# Side-chain substitutions in a nanobody against a bacterial acyltransferase

The target, a bacterial acyltransferase: MITPSELISFPGGRLEIGNSVYINRGTTISAFKSVTIGNNCQIGTHCIITDNDLHSAEDHLARPESRPVVIEDDTWLGTRVIVLKGVTIGRGSSIGAGSVVTRSIPRHSIAAGVPARVIRRLETR

The starting nanobody (VHH): QVKLEESGGGLVQAGGSLRLSCAASGSITRGTRMGWFRQAPGKEREFVADITLWNNRTYYADSVKGRFTIYRDNYKNTVYLQMNSLKPEDTAVYYCNAINEDTIEDYWGQGTQVTVSS

Co-folded model of the target and the binder:
């Protein structure tokens, strides 16, 4: 298994990665507050997973906001998926390649797009 | 391209059992999720169960949990749905589905009728 990736935990941040997680090459995970990846996740190449928005608002002096990111167990992220701050991707869900996830995804769902939308909810509830 | 062929449907009395099979041919990758949906007359197609080929995790609709079991044969690209303790409410056309979790391309079988008489 080849996983040349950038896994960065900043001072005061937490990066937790569960068991049997595969992170493919070129992926960047940045934890300024908290990023959690559960068990048995498959993360594609060149993904970006970040709990912080570092762009400034036109010379604004306010500290950038960080909100936890959680990727729950049994999640599949396709190639070049971007997961933004505050997102939880629910257990057993899949995110199609090239998607930008700006809002949380329910468990056992398939989502895709820019921004990602649930295209199939696999549970009846 | 993927082709799905269902079999195993039929008529059964309440409390009985059936096993559905779905044989996939063509290019199936380990990044595939296979499973079953069902559609009763006048109702929307609903999820029944699926299994991820890359880690063999199974998921079930609440209405079938404990009665149905989905499993696969790693050597045949075949997925099975064992349906026990069948109820008249399980009457539907059952469709096999395969979806590539990376590209979101999906494929559907033609469906197999399951009828549960009271």
């Amino acid at each position: 298994m080849i996983t040349p990736s950038e896994l960065i935990s900043f001072p005061g941040g937490r990066l937790e990665i569960g068991n049997s997680v595969y992170i493919n090459r070129g992926t960047t995970i940045s934890a300024f507050k908290s990023v959690t990846i559960g068990n048995n996740c498959q993360i594609g190449t060149h993904c970006i997973i970040t709990d912080n928005d570092l762009h400034s608002a036109e010379d604004h002096l306010a500290r950038p906001e960080s909100r936890p990111v959680v990727i729950e167990d049994d999640t599949w992220l396709g190639t070049r998926v971007i997961v933004l701050k505050g997102v939880t991707i629910g257990r057993g869900s899949s995110i199609g390649a090239g998607s930008v996830v700006t809002r949380s995804i329910p468990r056992h769902s398939i989502a895709a797009g820019v921004p990602a939308r649930v295209i199939r909810r696999l549970e009846t509830r | 391209q993927v082709k799905l062929e269902e079999s195993g449907g039929g008529l059964v009395q309440a409390g009985g059992s059936l096993r559905l099979s779905c044989a996939a041919s063509g290019s199936i990758t380990r990044g595939t999720r296979m499973g079953w949906f069902r559609q009763a007359p006048g109702k929307e197609r609903e999820f029944v169960a699926d299994i991820t080929l890359w880690n063999n995790r199974t998921y079930y609709a609440d209405s079938v949990k404990g009665r149905f079991t989905i499993y696969r044969d790693n050597y045949k690209n075949t997925v099975y749905l064992q349906m026990n303790s069948l109820k008249p409410e399980d009457t539907a056309v059952y469709y096999c589905n395969a979806i590539n979790e990376d590209t979101i391309e999906d494929y559907w079988g033609q469906g197999t009728q399951v009828t549960v008489s009271s």

The site consisted of strands and loops on the target. The nanobody's CDR2 lay against target N40, Q42, D74 and W76, while CDR3 stretched from W76 and S94 across I110 and I119 to R120. CDR1 and framework residues met target G92, H108 and L122. Numbering is sequential along each chain and follows no antibody scheme.

All structures here, and all gains, losses and neutral results, were computed rather than measured. Each step was compared with the parent, meaning the best design up to that point.

## Step 1: I99G

I99G in CDR3 was predicted to bind far more weakly and was discarded. The isoleucine had rested against target I110, and the glycine variant could not be placed reliably on the target. Removing the side chain probably cost hydrophobic contact and may also have loosened the loop.

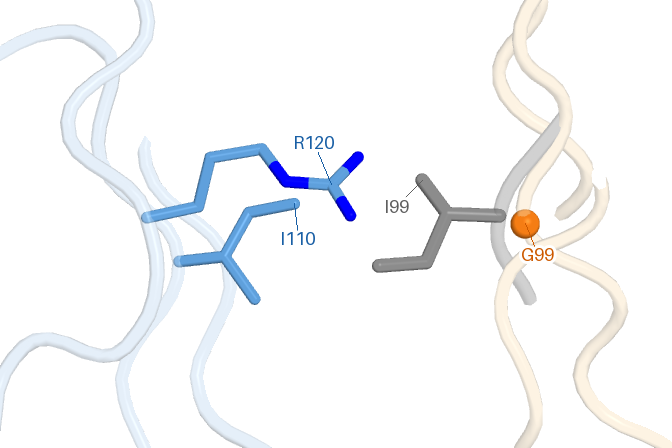
I99G overlaid on the parent's pose near target I110 and R120, with the old side chain gray, the new residue orange and target residues blue. Throughout, dashed lines are the polar contacts of just the one model drawn; the text follows the consensus of the predictions, so the two can differ.

## Step 2: R57N

With R57N in CDR2, predicted affinity decreased sharply, so the parent stayed. The arginine had lain against target D74 in a salt bridge, whereas the variant had no convincing binding mode. A likely reason is that the loop lost a hold on D74 and received nothing in exchange.

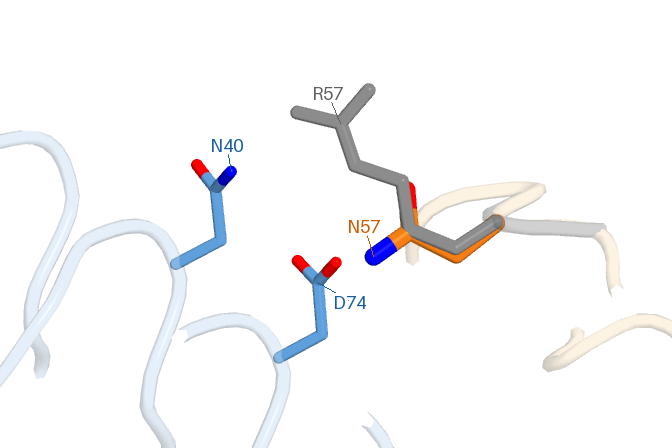
R57N overlaid on the parent's pose, with target N40 and D74.

## Step 3: Y59S

Y59S, also in CDR2, was expected to hurt badly and was dropped. Tyrosine had hydrogen-bonded to target D74 and leaned on target H108. No dependable complex emerged with serine, which keeps a hydroxyl but is presumably too short to reach either partner.

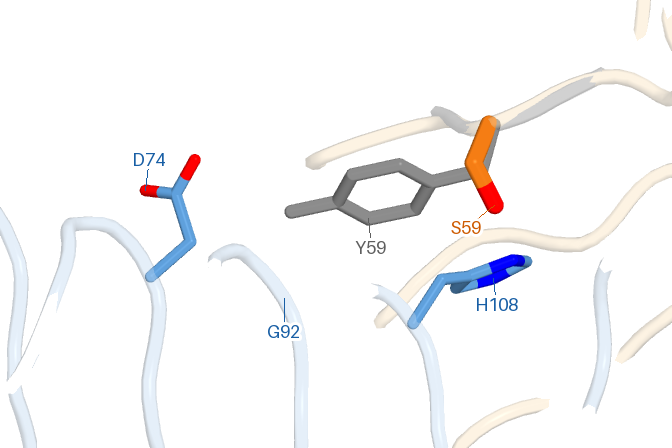
Y59S superimposed on the parent's pose, with target D74, G92 and H108.

## Step 4: N55H

N55H in CDR2 left predicted affinity about the same and was not adopted. Asparagine had only grazed target N40 and D74, while histidine sat more fully against N40. The added contact apparently offered little net benefit.

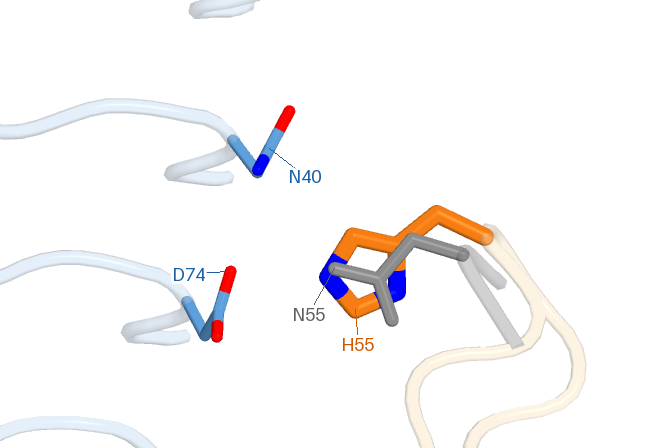
N55H beside target N40 and D74.

## Step 5: N97K

The CDR3 substitution N97K was predicted to diminish binding greatly, so asparagine remained. It had formed a hydrogen bond with target R120, and the variant's placement was uncertain. Lysine cannot accept a hydrogen bond from arginine, and its positive charge probably added repulsion.

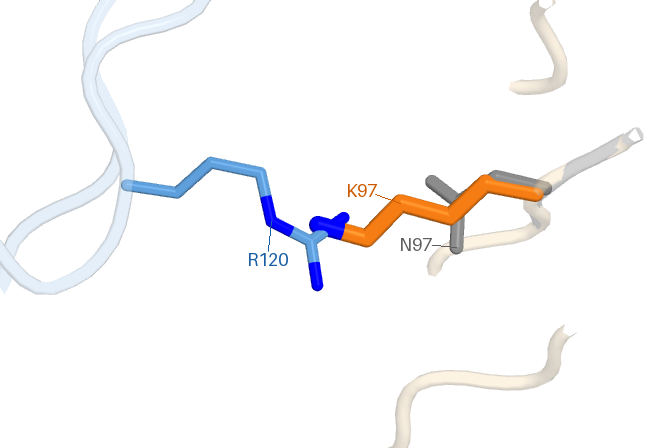
N97K overlaid on the parent's pose, with target R120.

## Step 6: R33S

R33S in CDR1 was expected to reduce affinity severely and was rejected. The arginine had hydrogen-bonded to the target's G92 backbone and to S94 while touching L122. Serine gave no trustworthy bound arrangement, plausibly because so small a side chain cannot span those residues.

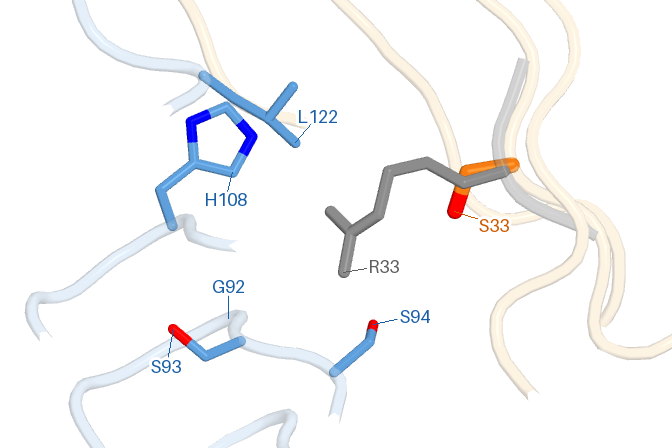
R33S superimposed on the parent's pose, with target G92, S94, H108 and L122.

## Step 7: Y59Q

The Y59Q variant in CDR2 was predicted to bind more weakly, and tyrosine stayed. Glutamine remained against target H108 and added a hydrogen bond to it. However, the bond to target D74 disappeared, as did the contact between nanobody F47 and H108. Together with the serine result, this suggests that a longer polar side chain replaced only part of what the aromatic ring supplied.

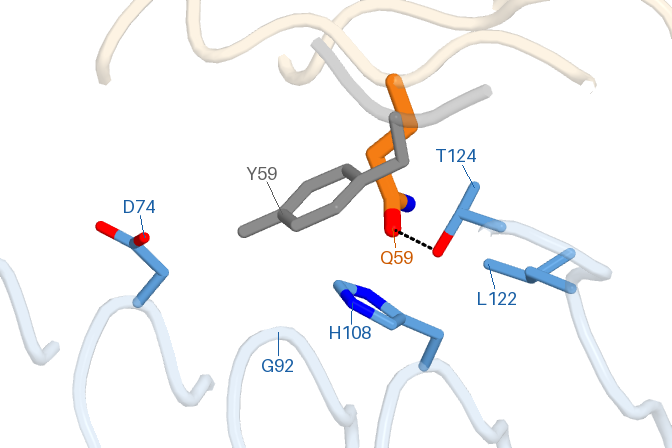
Y59Q with target D74, G92, H108 and L122.

## Step 8: E101Q

Predicted affinity increased with E101Q in CDR3, and this variant became the parent. Both side chains lay against target W76 and S94 and hydrogen-bonded to S94, so the contacts alone did not explain the gain. One possibility is that a neutral amide costs less to withdraw from water than a carboxylate without a salt-bridge partner.

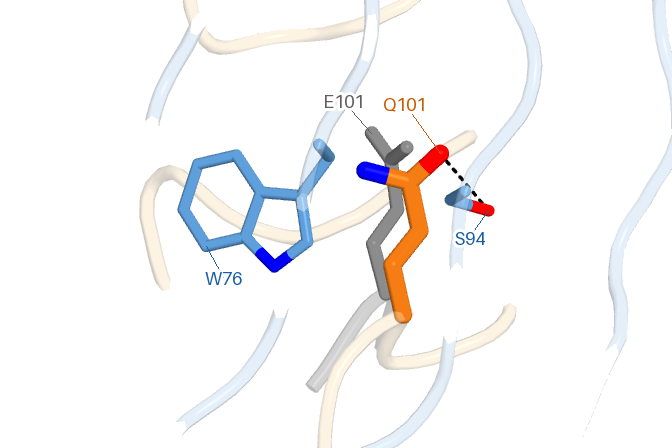
E101Q beside target W76 and S94.

## Step 9: G31N

G31N in CDR1 was expected to hurt and was not kept. Glycine had made only glancing contact with target W76, whereas asparagine settled against it. That extra contact does not account for the loss, though the loop may have preferred a backbone shape that glycine adopts more easily.

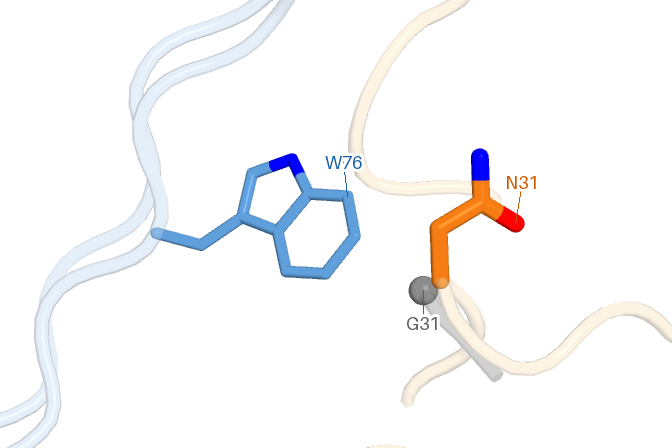
G31N beside target W76.

## Step 10: T52Q and R57S

Made together in CDR2, T52Q and R57S were predicted to boost binding, and both were carried forward. Threonine had lacked a steady target contact, but the longer glutamine hydrogen-bonded to the backbone of target D74. Serine still touched D74 but gave up the salt bridge, and it removed a positive charge that had sat near target R91. Nanobody N55 also gained a hydrogen bond to the target's N40 backbone.

New backbone bonds and reduced repulsion may have outweighed the lost salt bridge. Neither substitution was tried alone, so the credit belongs to the pair, and R57N suggests that simply removing the charge was not enough.

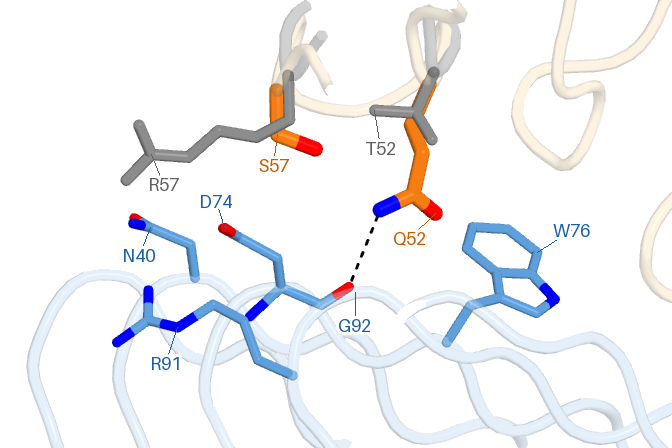
T52Q and R57S with target N40, D74, W76, R91 and G92.

## Step 11: I104F

I104F in CDR3 brought a large decrease in predicted affinity and was discarded. Isoleucine had contacted target A112 and I119, and phenylalanine reached G96 and I110 as well. Elsewhere, nanobody W54 gained contact with target T75, but nanobody D102 lost its backbone hydrogen bond to target A97. The bulkier ring may have pushed CDR3 out of position.

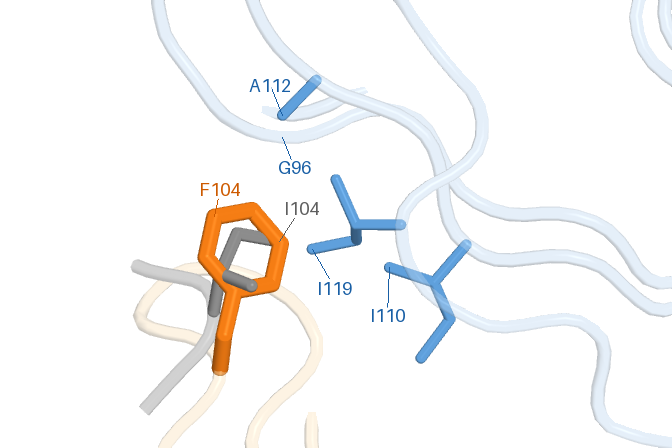
I104F among target G96, I110, A112 and I119.

## Step 12: I99E

I99E in CDR3 was expected to reduce affinity greatly, leaving the parent unchanged. Isoleucine had lain against target I110 and R120. Glutamate kept the I110 contact and formed a salt bridge with R120, while nanobody S57 and I104 also gained interactions. However, the hydrogen bonds from nanobody N97 to target R120 and from nanobody R33 to target H108 were lost. Placing a charge beside hydrophobic I110 and disturbing those bonds probably cost more than the salt bridge returned.

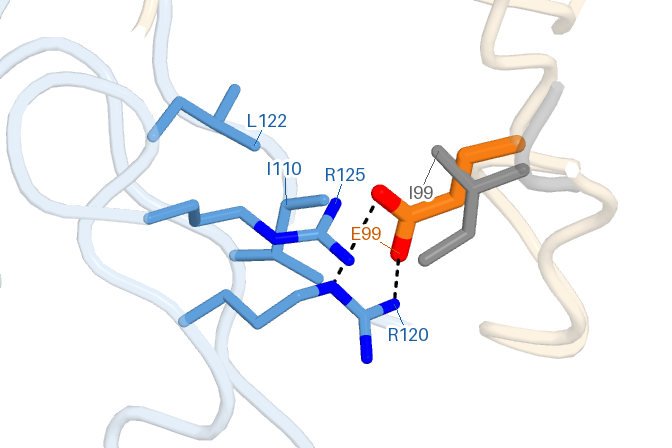
I99E with target I110, R120, L122 and R125.

## Step 13: D106Y

With D106Y in CDR3, the nanobody was predicted to bind much more weakly, so aspartate was retained. Tyrosine touched target R120 but could not reproduce aspartate's salt bridge to it. Nanobody N97 also lost its bond to R120, and nanobody I104 traded target A112 for I110. The acid seems to have supported the polar network around R120.

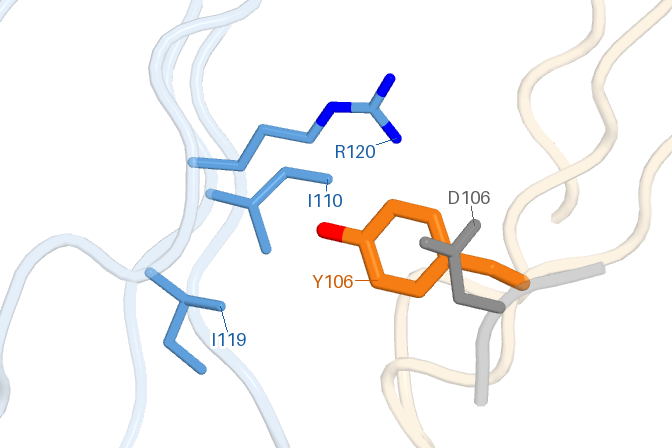
D106Y with target I110, I119 and R120.

## Step 14: D102Y

D102Y in CDR3 was predicted to diminish binding strongly and was dropped. Aspartate had both touched and hydrogen-bonded to target W76. Tyrosine lay against target G78, T79 and A97 instead, preserving the backbone bond to A97. The loss therefore probably reflected the missing W76 interaction, for which a short hydrogen-bond acceptor is well suited.

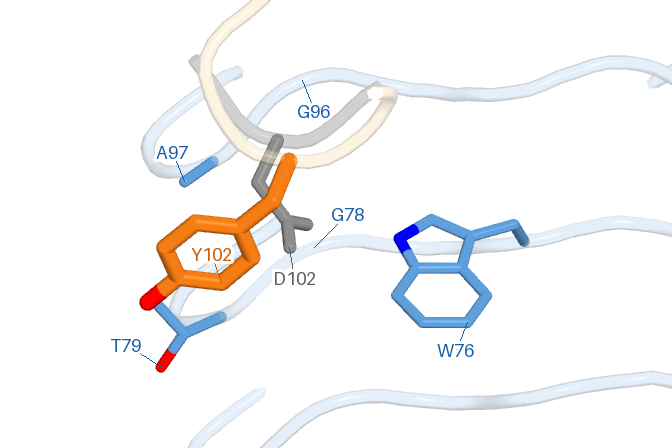
D102Y with target W76, G78, T79 and A97.

## Step 15: W54F

W54F in CDR2 was expected to enhance affinity and joined the parent. Tryptophan had spread across target N40, C41, Q42, D74 and W76. Phenylalanine touched only Q42 and W76, and nanobody R30 gained contact with W76. The smaller ring may have fitted more comfortably despite covering less of the target.

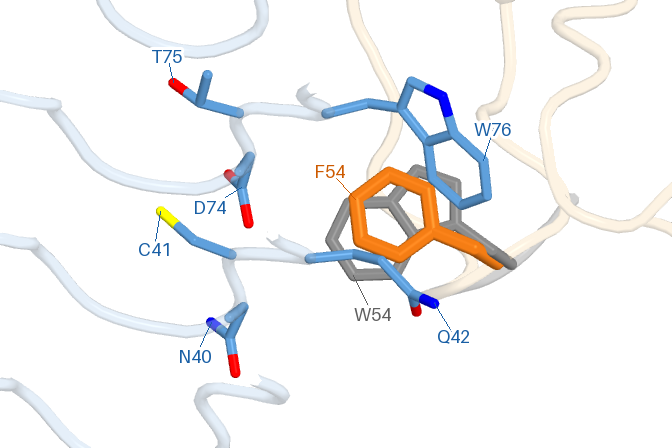
W54F with target N40, C41, Q42, D74 and W76.

## Step 16: Q52R

Predicted affinity decreased with Q52R in CDR2, so glutamine stayed. Arginine kept the bond to the target's D74 backbone and reached the G92 backbone too. Nanobody R33 gained a bond to target S94 but lost H108 and L122. Nanobody R30 left target W76, while nanobody Q101 and I104 gained contacts. A second arginine near target G92 may have crowded or repelled R33.

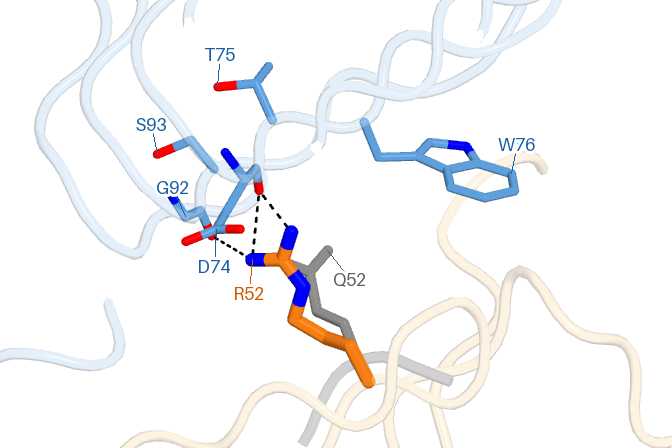
Q52R with target D74, W76, G92 and S93.

## Step 17: F54M

F54M in CDR2 was expected to hurt greatly and was rejected. Methionine touched target Q42 and W76 just as phenylalanine had. Nanobody R33, S57 and Q101 gained interactions, but nanobody R30 lost its hold on Q42 and W76, and nanobody N55 lost a hydrogen bond to target D74. A rigid aromatic ring probably organized this patch better than a flexible chain.

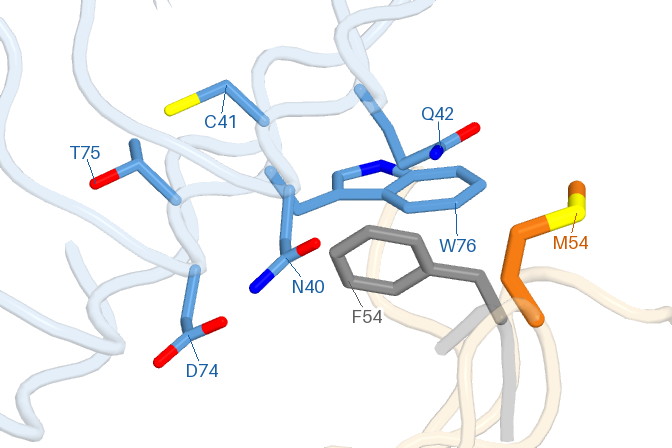
F54M with target N40, Q42, D74 and W76.

## Step 18: R30S

R30S in CDR1 made little difference to predicted binding, and the parent was kept. Arginine had hydrogen-bonded to target Q42 and rested on target W76, whereas serine only brushed W76. Those arginine contacts apparently contributed little overall, which also makes them an unlikely explanation for the results at position 54.

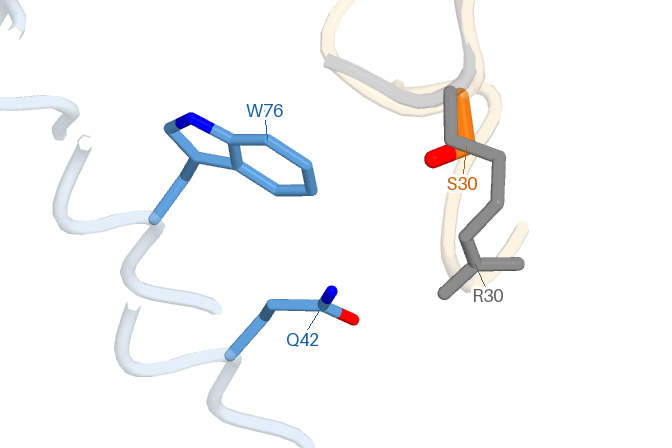
R30S beside target Q42 and W76.

## The final design: T52Q, W54F, R57S and E101Q

The best design carried T52Q, W54F, R57S and E101Q. It was predicted to bind far more tightly than the starting nanobody, and its interface was modelled with confidence.

Final sequence: QVKLEESGGGLVQAGGSLRLSCAASGSITRGTRMGWFRQAPGKEREFVADIQLFNNSTYYADSVKGRFTIYRDNYKNTVYLQMNSLKPEDTAVYYCNAINQDTIEDYWGQGTQVTVSS

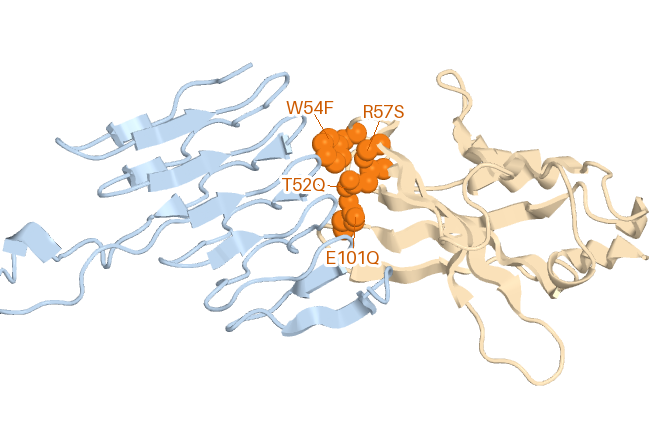
The whole final complex, with the target pale blue, the nanobody pale orange and the side chains that differ from the start as orange spheres.

## What this target wants from a binder

In CDR3, the predictions favored branched hydrophobic side chains, I99 and I104, over the target's I110, A112 and I119 patch. They favored nanobody N97 and D106 as hydrogen-bond and charge partners for target R120, D102 against target W76 and A97, and neutral Q101 beside target S94.

In CDR2, they favored a compact aromatic ring at 54 against target Q42 and W76, the Q52 and S57 pair around target D74, and tyrosine at 59 against target H108. In CDR1, the long R33 and the small G31 were preferred, while nanobody positions 30 and 55 tolerated the substitutions tried.

The predictions argued against cutting back nanobody positions 33, 59 or 99, adding positive charge at 52 or 97, placing an acid at 99, or putting aromatic bulk at 102, 104 or 106. Extra contacts alone were a poor guide, since several variants gained them while losing existing hydrogen bonds and were predicted to bind more weakly.